The target is a guanylate kinase from Flavobacteriales, or possibly one domain of it. Its binding site is a patch of strands and loops that mixes aromatic and aliphatic side chains with many charged ones, mostly acidic.

Target sequence: MEIRNDCYAKYRGGEYRFFEKDNSYRLQASISQNLLNLGFKKYTQKELKEKIYIDLDINEIVSAYQVSTYCKYKGFVFFIENSFEDIFTLLPLKEAQEHFRDFPHHGYDPSYEAKENEMEEIWEERKPIEGFAFDVEPIFFIKKKET

The starting design is a helical minibinder of 72 residues: QSFRERQQREQLKRHRRFIRVMARRRGVSDATLAKALAALDKLYAEDPDFLQIVGGDRPGREALVEMVDRLR

All structures and outcomes here come from computer prediction, and real binding may differ. Each round makes substitutions in the binder and is compared with the running best, which at first is the starting design.

Q: True or false: relative to the running best, Q52W+R61T would favor binding to the target.

A: False; it is predicted to disfavor binding strongly. In helix 3, Trp52 spreads over the target's Arg17, Phe18, Phe19 and Gln28 and hydrogen-bonds to Asp6. In helix 4, Thr61 touches the target's Phe84 but gives up arginine's salt bridge with Glu2 and hydrogen bond to the Ser83 backbone. Either the added bulk or the lost charge could be responsible.

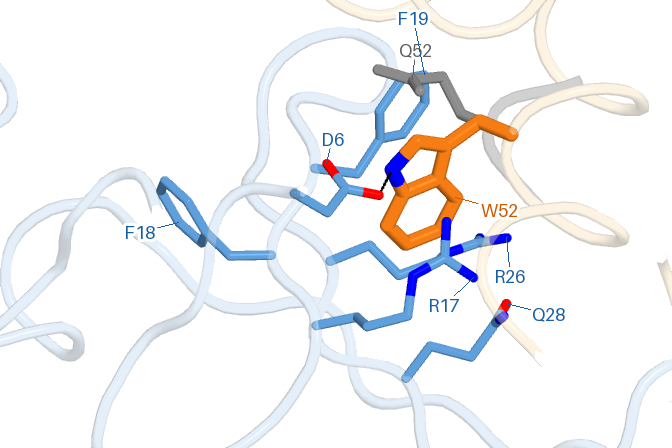
Q52W near the target's Asp6, Arg17, Phe18 and Phe19, with the old side chain in gray, the new one in orange and target residues in blue. Dashes in these pictures mark polar contacts in a single prediction; the text counts only contacts that most of the models share.

Q: Before I order R14K+R24E, tell me: does it hurt binding?

A: No, the prediction is essentially neutral, so the running best stays. Both positions are in helix 1. Lys14 keeps arginine's hydrogen bond to the backbone of the target's Asn5 but loses the salt bridge with Asp6. Arg24 only grazes the target's Ser111, whereas Glu24 hydrogen-bonds to His106. The changes may offset each other, or both may matter little.

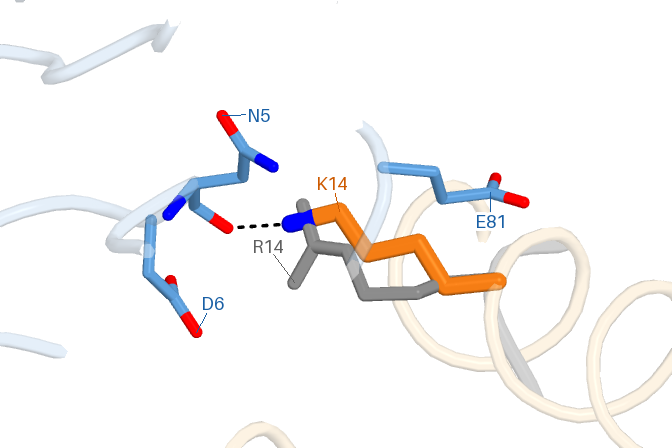
R14K beside the target's Asn5, Asp6 and Glu81.

Q: Does R4H+D57Y sacrifice binding strength?

A: Yes, predicted strength falls. His4, near the start of helix 1, stays against the target's Glu20 and adds a hydrogen bond to its backbone. In the loop after helix 3, Tyr57 lies against the target's Glu50 and Lys51 but cannot reproduce aspartate's salt bridge with Lys51. Losing that charge pair is a plausible cause, though this round does not isolate it.

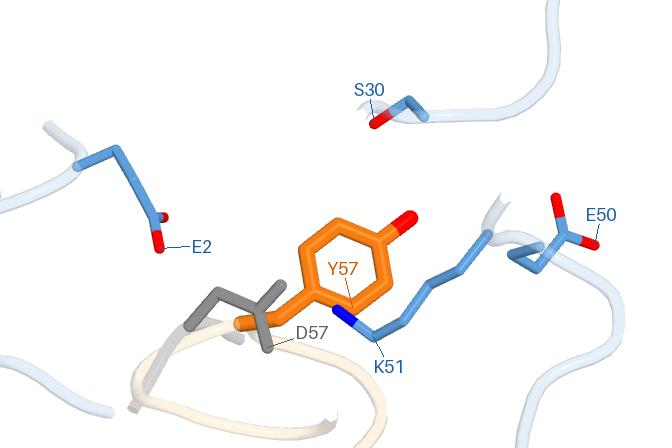
D57Y beside the target's Glu50 and Lys51.

Q: Does I53A reduce binding to the target?

A: No, it increases predicted binding and enters the running best. In helix 3, Ile53 contacts the target's Phe19, Lys21, Tyr43 and Leu48. Alanine keeps Tyr43, Leu48 and the backbone hydrogen bond to Gln28, while its backbone also bonds to Lys51. Nearby, the binder's Phe50 gains contact with Gln45 and Glu47, and its Gln52 side chain bonds to the target's Arg17. The smaller residue probably lets the helix seat better.

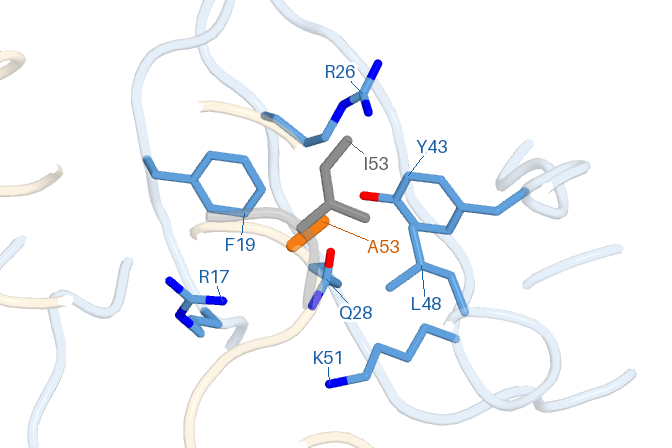
I53A among the target's Phe19, Gln28, Tyr43, Leu48 and Lys51.

Q: How would R26N+A53R change the binder's engagement with the target?

A: It weakens engagement in the model. Asn26 in helix 1 loses arginine's salt bridge with the target's Glu85. Arg53 reaches the target's Phe19 but brings a positive charge close to the target's own Lys21 and Arg26, and the binder's Phe50 comes away from Leu48. Both substitutions look electrostatically unfavorable, and their effects cannot be separated.

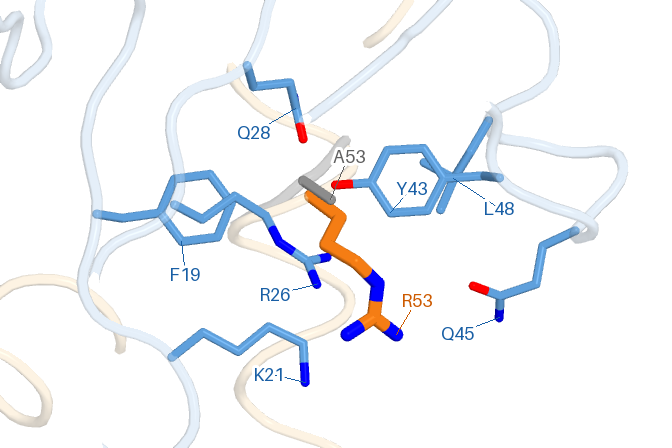
A53R among the target's Phe19, Lys21, Arg26, Tyr43 and Leu48.

Q: What consequence does R24I have for binding?

A: Predicted binding is about the same, and the substitution is not kept. In the running best, Arg24 forms a salt bridge with the target's Glu113, while isoleucine finds no lasting partner. That bridge appears dispensable, perhaps because the binder's neighboring Arg25 can also pair with Glu113.

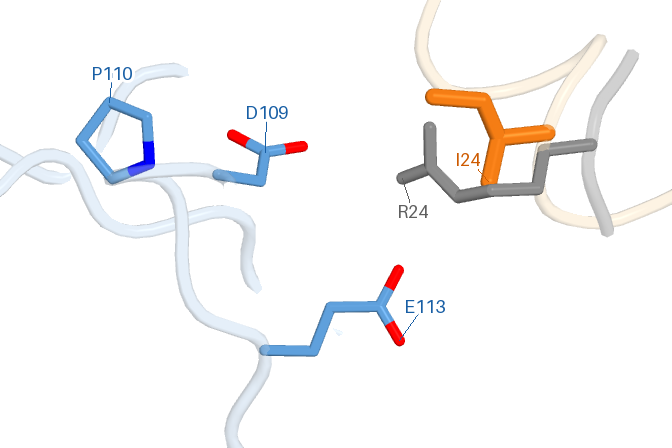
R24I near the target's Asp109, Pro110 and Glu113.

Q: True or false: F50W+D57P would favor binding to the target.

A: False; binding is expected to be much weaker. Phe50 in helix 3 rests against the target's Gln45, Glu47 and Leu48, but the larger tryptophan keeps only Glu47. Pro57 drops the salt bridge with the target's Lys51, and the binder's helix 4 loses contacts with Glu2 and Glu50. Proline restricts the backbone and may distort the loop leading into that helix, although a poorly fitting tryptophan could also contribute.

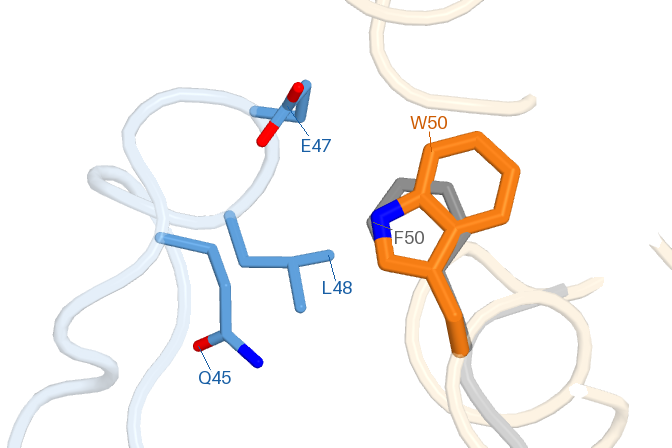
F50W beside the target's Gln45, Glu47 and Leu48.

Q: If I order R4H+K13R, will binding suffer?

A: No, it is computed to be essentially neutral, and the running best stands. His4 keeps arginine's contact with the target's Glu20 but not its hydrogen bond to the Asp22 backbone. Lys13 in helix 1 only brushes the target's Glu81, and Arg13 makes no stable contact. Tolerance of histidine here casts suspicion on D57Y in the earlier pairing, though the background differs.

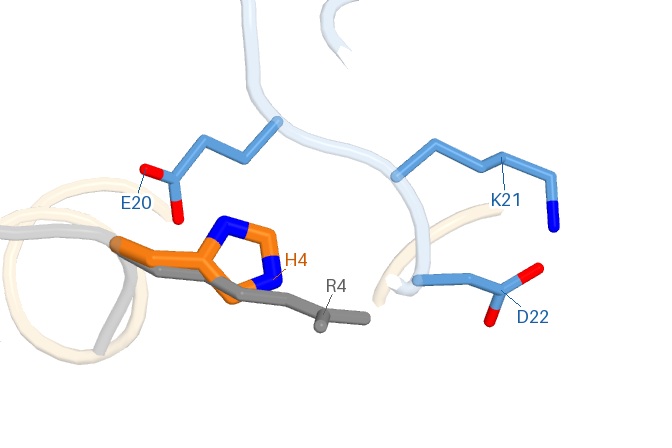
R4H beside the target's Glu20, Lys21 and Asp22.

Q: Does R4Q+D69E sacrifice binding strength?

A: No, predicted strength improves, and both substitutions join I53A in the running best. Gln4 keeps the contact with the target's Glu20 and the hydrogen bond to the Asp22 backbone, and it also lies against Lys21. A neutral amide may suit that lysine better than a positive arginine does. Position 69 in helix 4 has no persistent target contact with either acid, so glutamine offers the more visible explanation, but neither substitution is tested alone.

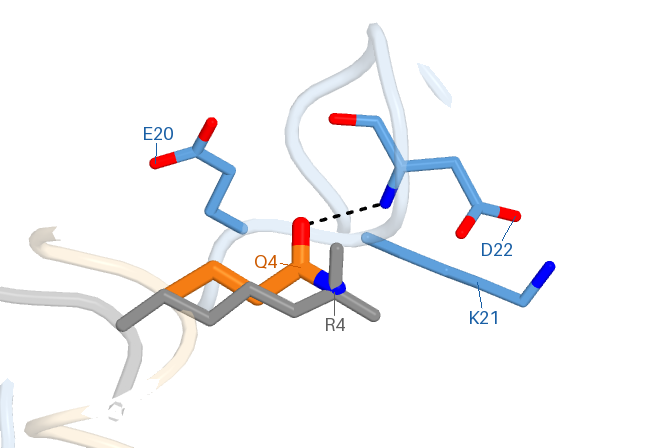
R4Q beside the target's Glu20, Lys21 and Asp22.

Q: Does R14K alone reduce binding to the target?

A: No, modelled binding holds, and Arg14 stays in the running best. Lysine again keeps the hydrogen bond to the backbone of the target's Asn5 while losing the salt bridge with Asp6. With no second substitution to compensate, this suggests the bridge adds little.

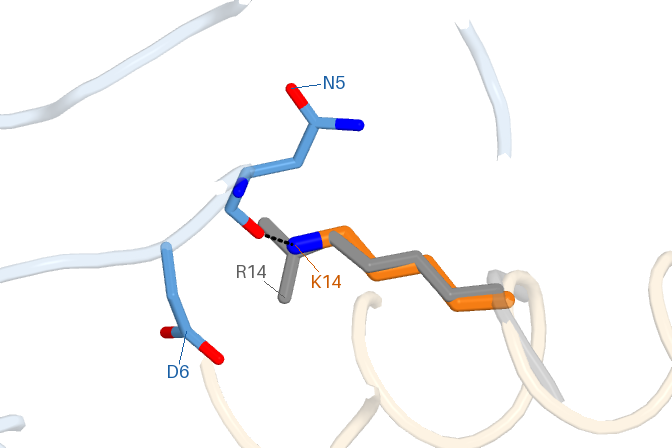
R14K beside the target's Asn5 and Asp6.

Q: How would R20Q+Q52P change the binder's engagement with the target?

A: It is predicted to weaken engagement. Arg20 in helix 1 only skims the target's Asp109, so glutamine there gives up little direct contact. Pro52 retains the contact with the target's Phe19 and the backbone hydrogen bond to its Arg17, but loses glutamine's side-chain bond to that arginine. Proline may also strain helix 3, making it the likelier, though unproven, cause.

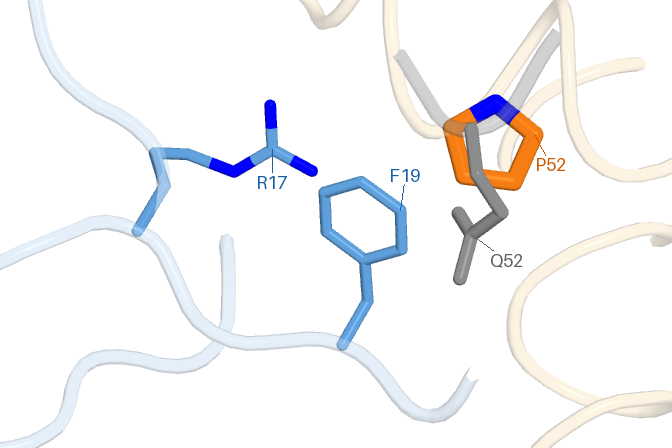
Q52P beside the target's Arg17 and Phe19.

Q: What consequence does F3L+D57E have for binding?

A: Binding becomes weaker in the prediction. At the start of helix 1, Leu3 touches the same target residues as phenylalanine (Phe18, Glu20 and Ile129), though perhaps less snugly. Glu57 keeps the negative charge but loses the salt bridge with the target's Lys51, and the binder's Pro59 leaves Glu50. Side-chain length may matter as well as charge in this loop, but either substitution could be costly.

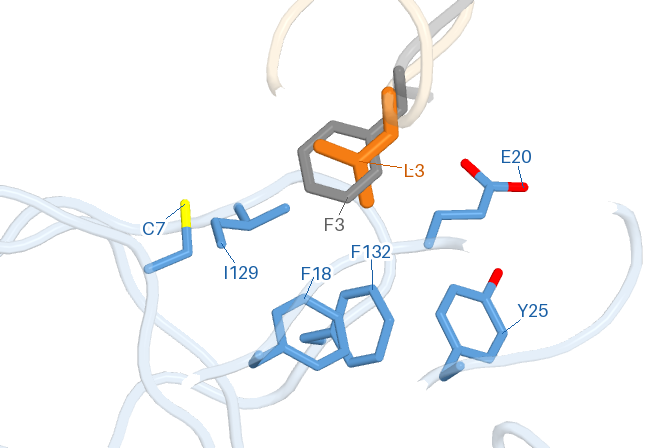
F3L among the target's Cys7, Phe18, Glu20 and Ile129.

Q: True or false: F3S+Q4N would favor binding to the target.

A: False; the model has it disfavoring binding. Small, polar Ser3 abandons the patch formed by the target's Phe18, Glu20 and Ile129. Asn4 keeps Glu20 but misses Lys21 and Asp22. The binder's Gln7 also loses its hydrogen bonds to the target's backbone at Phe18 and Glu20, suggesting that this end of helix 1 loosens.

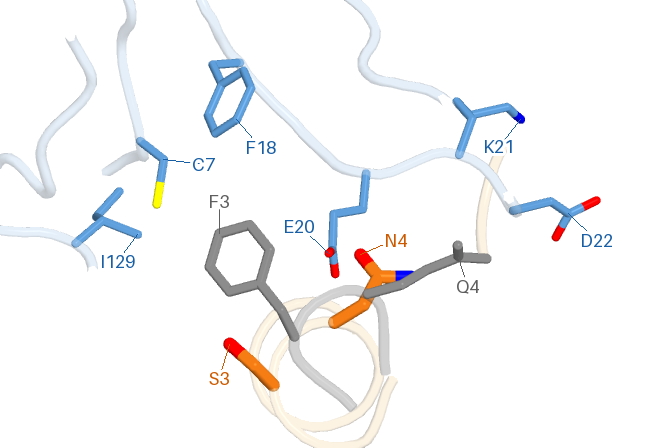
F3S and Q4N near the target's Phe18, Glu20, Lys21, Asp22 and Ile129.

Q: Before F50N+V54F goes on the order sheet, does it hurt binding?

A: Yes, predicted binding suffers greatly. Asn50 hydrogen-bonds to the target's Gln45 but gives up the ring's contact with Glu47 and Leu48. Phe54, a turn further along helix 3, takes over those residues and keeps valine's backbone bond to Lys51. Moving the ring apparently fails to reproduce the original fit, although the contacts alone do not explain so large a drop.

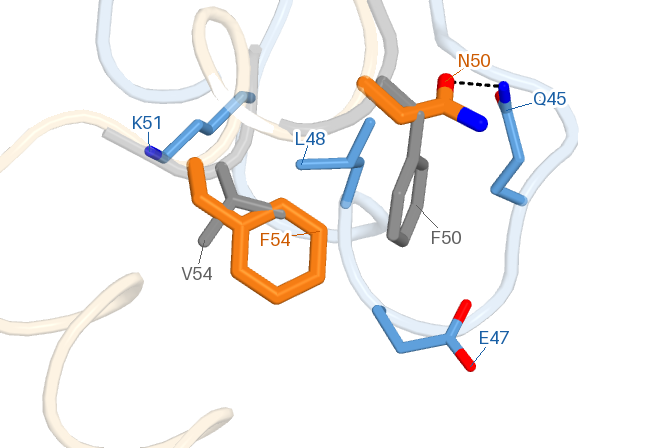
F50N and V54F near the target's Gln45, Glu47, Leu48 and Lys51.

Q: Does Q4N alone sacrifice binding strength?

A: Yes, computed strength is lower. Asparagine carries the same amide as glutamine on a chain one carbon shorter. It still touches the target's Glu20 but loses Lys21 and the hydrogen bond to the Asp22 backbone, so reach probably matters. This substitution could therefore account for the decline with F3S+Q4N, leaving the cost of Ser3 uncertain.

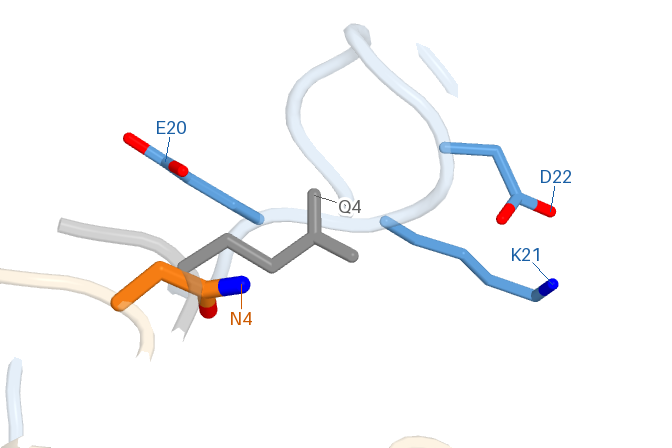
Q4N beside the target's Glu20, Lys21 and Asp22.

Q: Does V21L+A63V reduce binding to the target?

A: No, predicted binding holds about level, and neither substitution is kept. In helix 1, Leu21 trades valine's contact with the target's Thr89 for glancing approaches to that residue and its neighbors. In helix 4, Val63 settles against the target's Glu47, which alanine only grazes. These modest increases in size seem to be tolerated without net benefit.

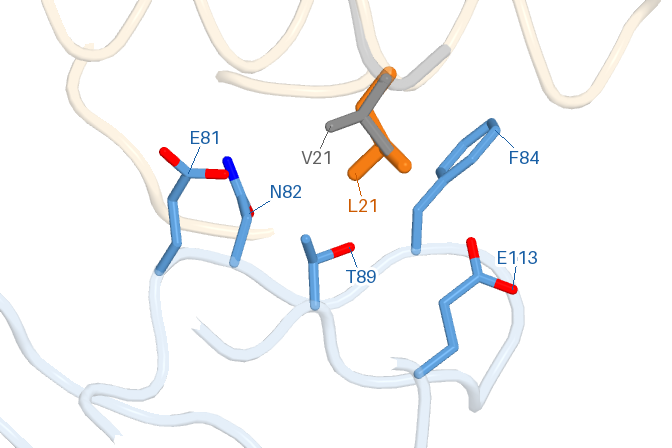
V21L near the target's Asn82, Phe84, Thr89 and Glu113.

Q: How would A53P+D57E change the binder's engagement with the target?

A: It sharply weakens predicted engagement, and the binder shifts its pose. Pro53 leaves the target's Tyr43 and Leu48, loses the backbone bond to Gln28 and ends up against Asp6 and Arg17. Glu57 does form the salt bridge with the target's Lys51 this time. Proline disrupting helix 3 is a reasonable inference, but glutamate may share the blame.

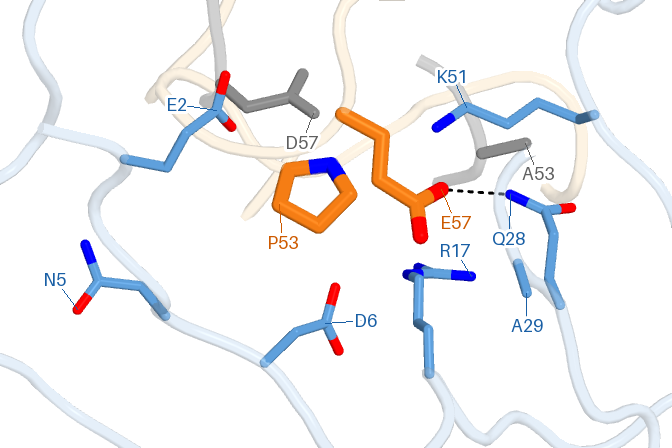
A53P and D57E near the target's Asp6, Arg17, Gln28 and Lys51, with the old binder laid onto the new pose.

The best design overall carries R4Q+I53A+D69E. It is predicted to bind far better than the starting design, and its interface is modelled with confidence.

Final sequence: QSFQERQQREQLKRHRRFIRVMARRRGVSDATLAKALAALDKLYAEDPDFLQAVGGDRPGREALVEMVERLR

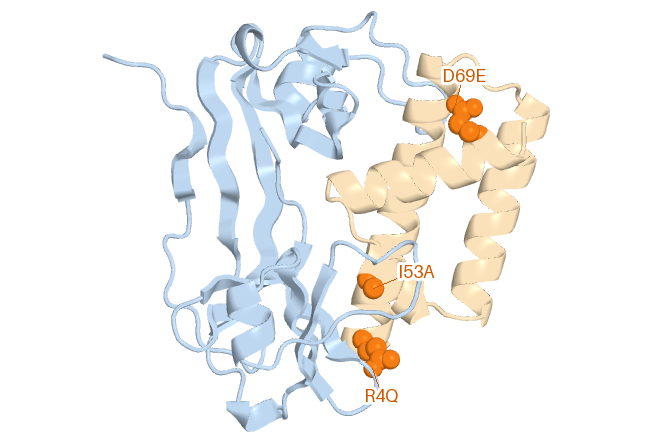
The whole final complex, with the target in pale blue, the binder in pale orange and the side chains that differ from the start as orange spheres.

Q: What does this target want from a binder?

A: The predictions favor a close fit along helices 1 and 3. The clearest preferences are small alanine at binder position 53, against the target's Tyr43 and Leu48, and glutamine over asparagine at position 4, long enough to reach Lys21 and Asp22.

Paired substitutions suggest, less firmly, keeping the binder's Phe3 and Phe50 on their nonpolar contacts and its Gln52 beside the target's Arg17. They also support charge pairs from the binder's Arg26, Asp57 and Arg61 to the target's Glu85, Lys51 and Glu2, respectively. The binder's Phe18, Met22 and Val65 cover the target's Phe84, though their importance is untested.

The salt bridges from binder positions 14 and 24 appear optional. The predictions discourage proline at 52, 53 or 57, tryptophan at 50 or 52, and a positive charge at 53, though each was tried only alongside another substitution.